# Designing an antibody Fv against a toxin from Oricola sp.

Our target is a toxin from Oricola sp.: MAKYQFSKLAERDLEDIADYTVMNFGVFKTREYKALLIQSAKTAANFPSIGRPYTTEHGRIFQRFNVGRHVLFYQPTEQGIFIVRVLHLMMDFDQYLD

Our starting Fv, with heavy chain (HC) and light chain (LC) each numbered sequentially: VH: QVQLQESGPGLVAPSQSLSITCTVSGFSLTAYWVNWVRQPPGKGLEWLGMIVGEDLTLYNSALKSRLSISKDNSKSQVFLKMNSLHTDDTARYYCARQYEDTLDYWGQGTTLTVSS VL: DIVLTQSPASLSASVGETVTITCRASGNVYGPLAWYQQKQGKSPQLLVYYANKLADGVPSRFSGSGSGTQYSLKINSLQPDDFGSYYCQHSDVFTTTFGGGTKLEIK

Every structure and binding change here is a computer prediction, not an observation.

## 1. HC T30E and HC D101N

We begin with paired mutations, HC T30E and HC D101N. The threonine, in CDR-H1, rests on target F47, and the aspartate, in CDR-H3, hydrogen-bonds to the backbone of target G68.

Together they are predicted to render the binder more potent, and this becomes our working design. Both new residues keep the old contacts, while HC D55 loses its hydrogen bond to target Q39. So the contacts don't explain the gain, and we can't credit either mutation alone.

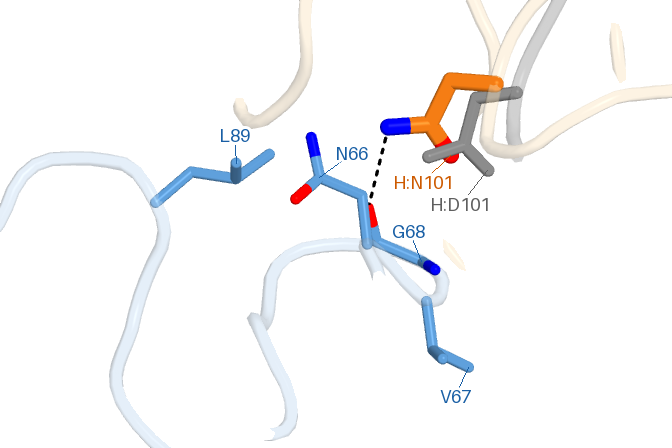
HC D101N, old side chain gray and new one orange, with target N66, V67, G68 and L89 in blue. Only one of the repeated predictions is pictured each time, with dashes for its possible hydrogen bonds; a bond that most other predictions lack is treated as absent in the text.

## 2. HC E54K

HC E54K reverses a charge in CDR-H2, where the glutamate just grazes target Q39.

Set against the working design, this variant is a weaker predicted binder. The lysine finds no lasting partner, HC W33 leaves target S40, and LC V93 leaves target R69. Perhaps the reversal shifts how the antibody sits. We keep the glutamate.

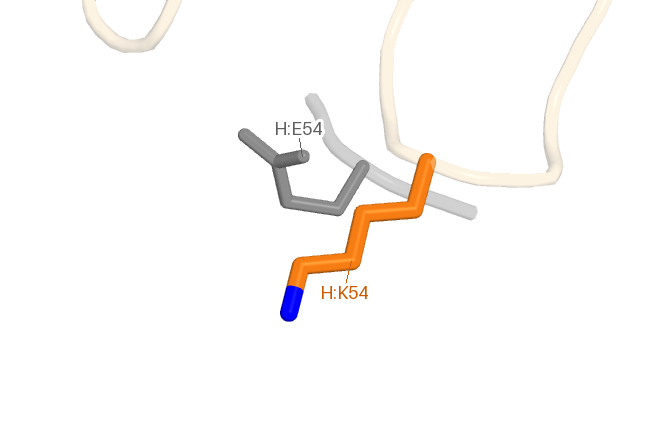
HC E54K, with no target residue near enough to show.

## 3. HC A31M

Back in CDR-H1, HC A31M lengthens an alanine that lies against target F47.

Introduced into the working design, it produces a computed gain in binding, and we carry it forward. Methionine reaches both F47 and I50 on the target, although HC Y32 gives up its contact with the latter. A long, flexible side chain probably covers this hydrophobic patch better.

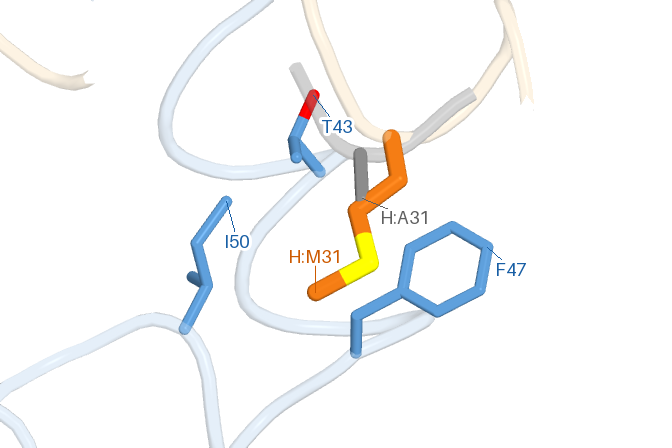
HC A31M with target T43, F47 and I50.

## 4. HC G53N and HC L56A

This candidate combines HC G53N and HC L56A in CDR-H2. The glycine brushes target Q39, and the leucine sits on A35 and L36 of a target helix.

Predicted affinity turns out lower, so we take neither. Asparagine still only brushes target Q39, alanine hardly reaches target A35, and contacts rearrange elsewhere. Lost leucine packing is a plausible cause, though we can't separate the mutations.

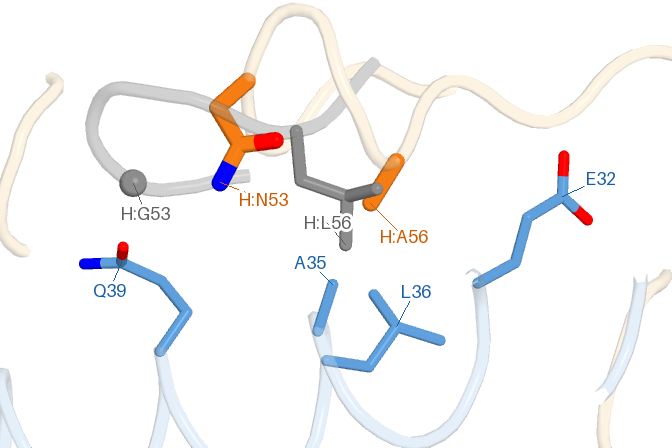
HC L56A and HC G53N with target E32, A35, L36 and Q39.

## 5. HC W33Y

HC W33Y puts a smaller aromatic in CDR-H1, where tryptophan lies across target L36 and S40.

Against the working design, the variant ties on modelled affinity. Tyrosine instead leans on target Q39 and hydrogen-bonds to target S40, which may offset the lost hydrophobic contact. The tryptophan stays.

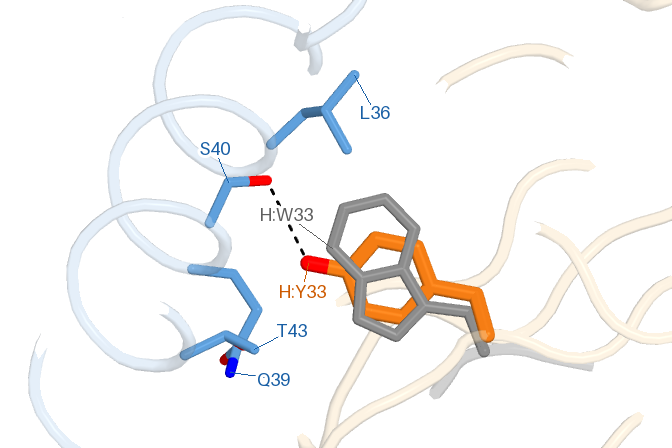
HC W33Y with target L36, Q39, S40 and T43.

## 6. HC Y99L and LC Y50M

Now the binder is altered by HC Y99L and LC Y50M. HC Y99, in CDR-H3, presses against target I50 and F65 and hydrogen-bonds to that isoleucine's backbone. LC Y50, in CDR-L2, touches and hydrogen-bonds to target N66.

The predicted grip is greatly loosened, and we discard the pair. Leucine still touches target I50 but loses the hydrogen bond and target F65, while methionine only skims target N66 and L89. From this candidate alone, either loss could be responsible.

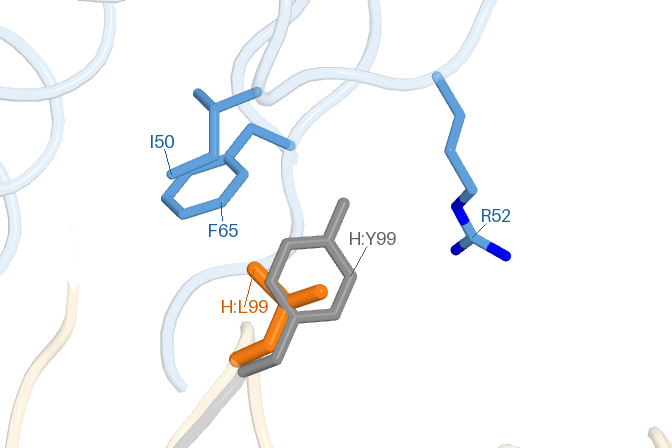
HC Y99L with target I50, R52 and F65.

## 7. HC L56M

HC L56M swaps the branched leucine on target A35 and L36 for an unbranched side chain.

In the model, this renders the binder less potent. Methionine keeps both contacts and adds target E32, which HC L58 then loses. Leucine, which we retain, may simply fit the helix more snugly.

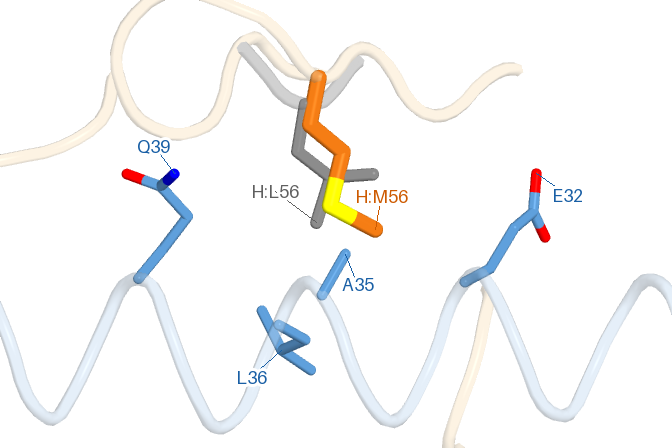
HC L56M with target E32, A35, L36 and Q39.

## 8. HC E30N and HC N101Q

HC E30N and HC N101Q revisit our first positions, where glutamate touches target F47 and asparagine hydrogen-bonds to the backbone of target G68.

This variant is a weaker computed binder than the working design, so we leave it. The local contacts survive, and glutamine also nestles against target G68. But HC L58, LC P32 and LC F94 come away from target E32, L89 and F25, respectively. That suggests a shifted fit, which either mutation could cause.

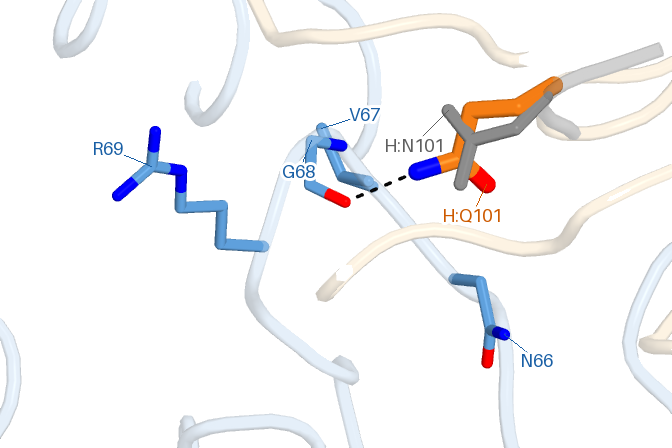
HC N101Q with target N66, V67, G68 and R69.

## 9. HC M31L and HC L56R

Next come HC M31L and HC L56R. The methionine spans target F47 and I50, and HC L56 covers target A35 and L36.

Introduced into the working design, they produce a predicted loss in binding, and neither is kept. HC L31 touches target T43 and F47 but misses I50. The arginine trades hydrophobic packing for a salt bridge to target E32. That may be a poor trade, but the other mutation and wider rearrangements cloud the picture.

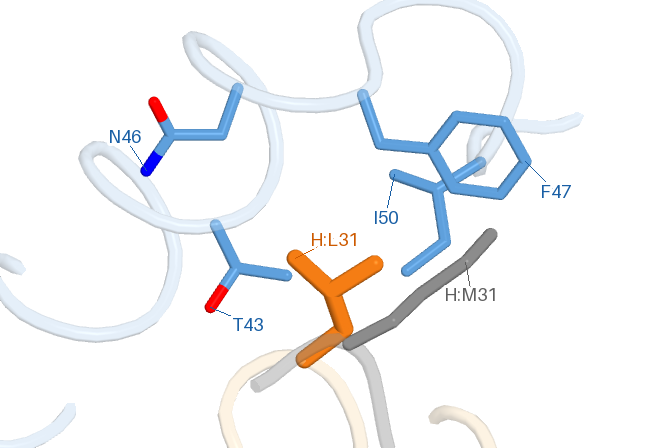
HC M31L with target T43, N46, F47 and I50.

## 10. HC L56E

What about HC L56E, an acid where leucine meets target A35 and L36?

Computed affinity turns out far lower, and leucine stays. Glutamate holds on to target A35 but loses L36. A charge is probably costly on this nonpolar patch, and nearby target E32 may repel it.

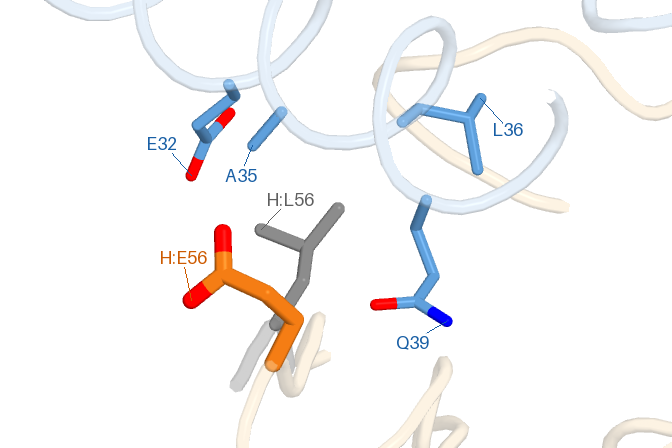
HC L56E with target E32, A35, L36 and Q39.

## 11. HC L58F

Further along CDR-H2, HC L58F enlarges a leucine that leans on target E32.

The variant ties with the working design on predicted affinity, and we pass it over. The ring adds contact with target L36, but LC F94 loses target F25, so the effects may cancel.

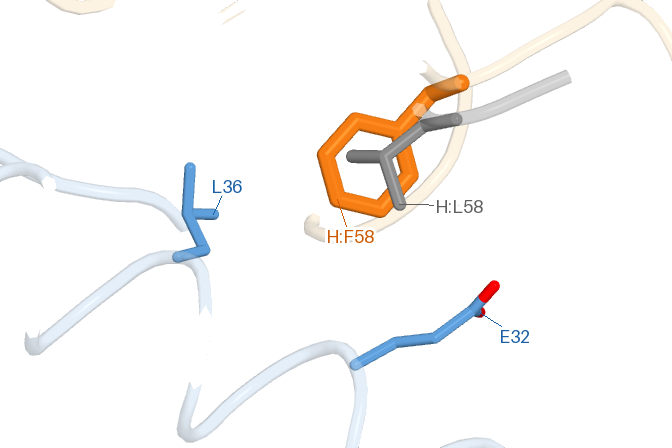
HC L58F with target E32 and L36.

## 12. HC G53Y

With HC G53Y, a large ring replaces the glycine that scarcely reaches target Q39.

The modelled grip is thereby loosened, so we keep glycine. Yet tyrosine lies against target Q39 and hydrogen-bonds to target T43 and the backbone of target Q39 and S40. HC V52, meanwhile, loses target Q39. Accommodating that bulk may cost more than the new bonds repay.

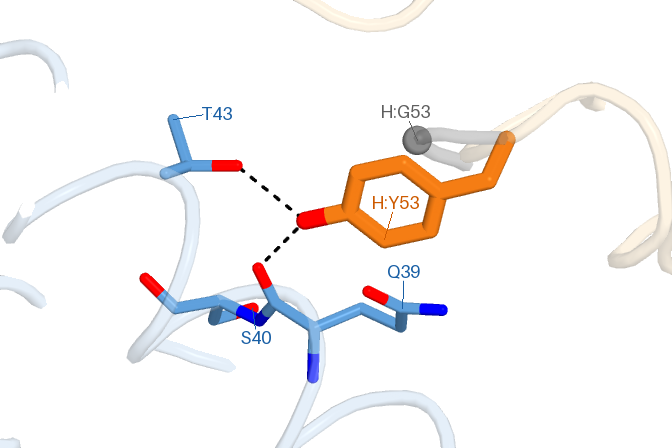
HC G53Y with target Q39, S40 and T43.

## 13. LC Y50V

LC Y50V removes the tyrosine that rests on and hydrogen-bonds to target N66.

The binder is predicted to be neither more nor less potent, and the working design stands. Valine makes no stable target contact, so the tyrosine's contacts seem dispensable. That points toward HC Y99L as the trouble in candidate 6, without proving it.

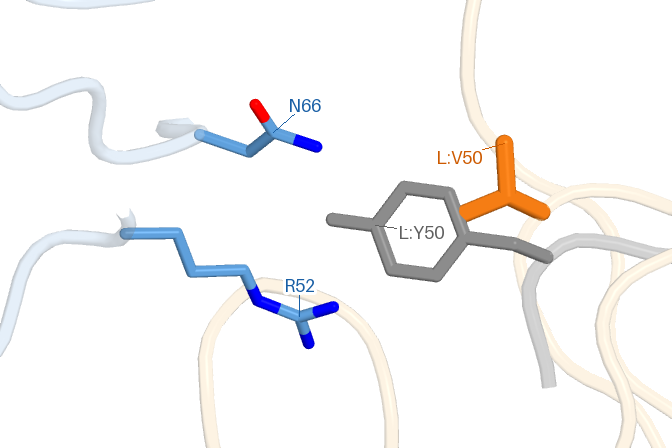
LC Y50V with target R52 and N66.

## 14. HC L56P

HC L56P puts proline in place of the leucine on target A35 and L36.

Set against the working design, this is a weaker predicted binder, and we drop it. Proline keeps both contacts, but HC W33 loses target S40, LC P32 loses target L89, and LC D92 loses its salt bridge to target R69. A constrained loop backbone may be disturbing the wider fit.

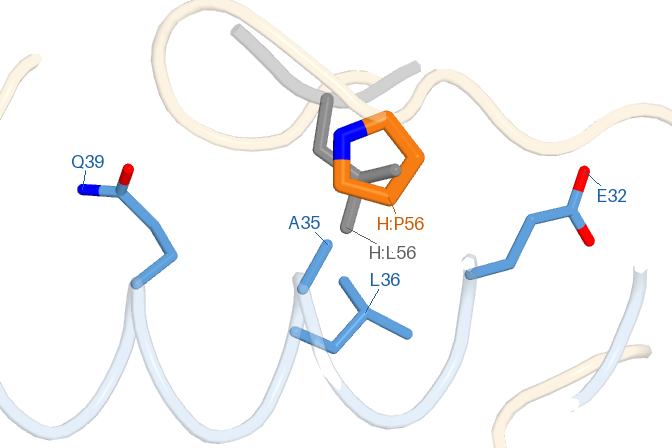
HC L56P with target E32, A35, L36 and Q39.

## 15. LC Y50N

LC Y50N exchanges the tyrosine bonded to target N66 for a small amide.

It produces no net change in computed binding, so we don't adopt it. Asparagine only grazes target R52 and N66, again suggesting that this position contributes little.

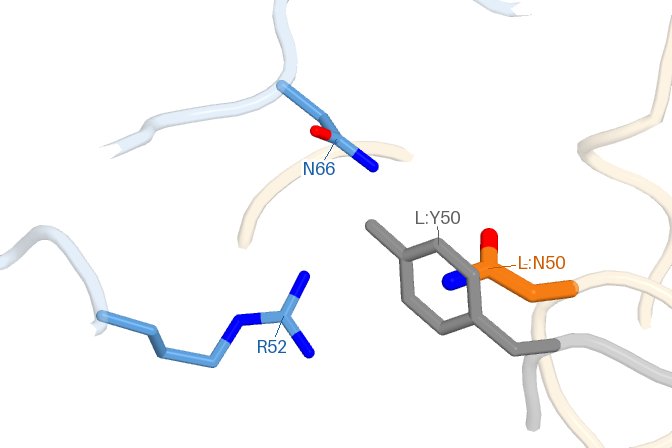
LC Y50N with target R52 and N66.

## 16. HC G53D

HC G53D adds a short acid where glycine skims target Q39.

Predicted affinity turns out essentially unchanged, and glycine remains. Aspartate settles against target Q39, perhaps offsetting the contacts that HC W33 loses with target S40 and HC L58 with target E32.

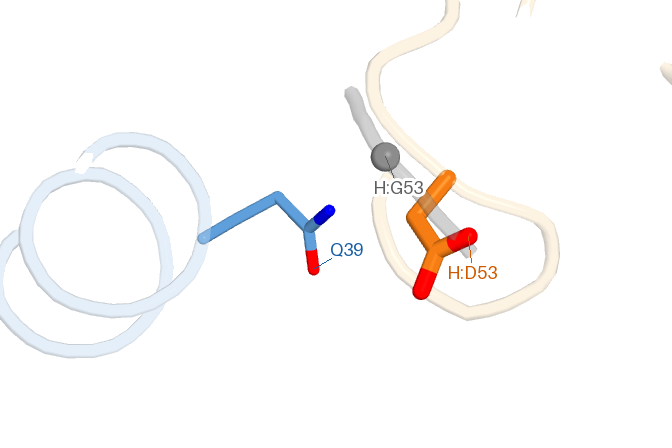
HC G53D with target Q39.

## 17. LC V93E

In CDR-L3, LC V93E puts a charge where valine rests on target Y33.

Against the working design, this variant wins on predicted affinity, and we keep it. Glutamate preserves the contact with target Y33, lies along target R69 and forms a salt bridge to it. LC D92 loses its own bridge to that arginine, while LC N28 gains a backbone hydrogen bond to it. The likely benefit is a better arrangement around the target's positive charge.

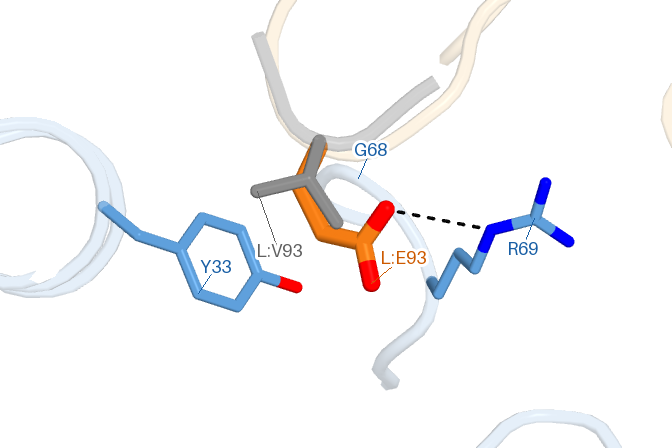
LC V93E with target Y33, G68 and R69.

## What this target wants

Our best design carries HC T30E, HC A31M, HC D101N and LC V93E. Its interface is modelled with confidence, and it is predicted to bind far better than the starting Fv.

Here is its sequence: VH: QVQLQESGPGLVAPSQSLSITCTVSGFSLEMYWVNWVRQPPGKGLEWLGMIVGEDLTLYNSALKSRLSISKDNSKSQVFLKMNSLHTDDTARYYCARQYENTLDYWGQGTTLTVSS VL: DIVLTQSPASLSASVGETVTITCRASGNVYGPLAWYQQKQGKSPQLLVYYANKLADGVPSRFSGSGSGTQYSLKINSLQPDDFGSYYCQHSDEFTTTFGGGTKLEIK

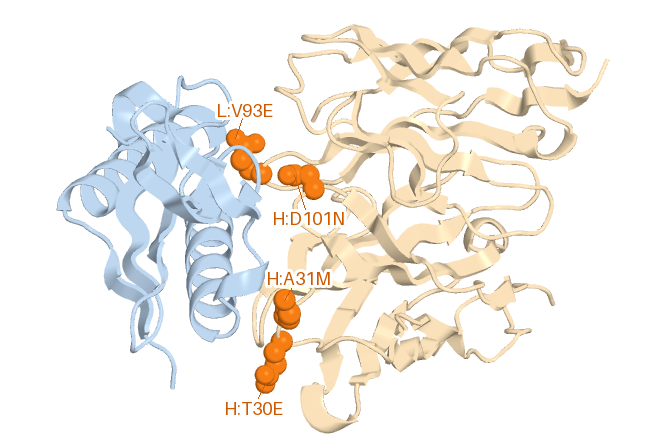
The final complex, target pale blue and binder pale orange, with mutated side chains as orange spheres.

So what do the predictions favor? First, well-fitted hydrophobic side chains: HC M31 across target F47 and I50, and HC L56 on target A35 and L36, with an aromatic at HC 33 alongside. Second, an acid at LC 93 to meet target R69. They also favor HC E30 with HC N101, though we know these only as a pair.

HC Y99, on target I50 and F65, is probably worth preserving. HC E100 pairs with target R52, LC Y30 covers target R69 and H88 to M90, and LC F94 rests on target F25 and K29, but no candidate tests their importance. LC 50 tolerates smaller residues, and HC 58 accepts phenylalanine.

The predictions argue against lysine at HC 54, a bulky ring at HC 53, and replacing HC L56, especially with glutamate. And as HC G53Y reminds us, extra contacts alone don't promise tighter predicted binding.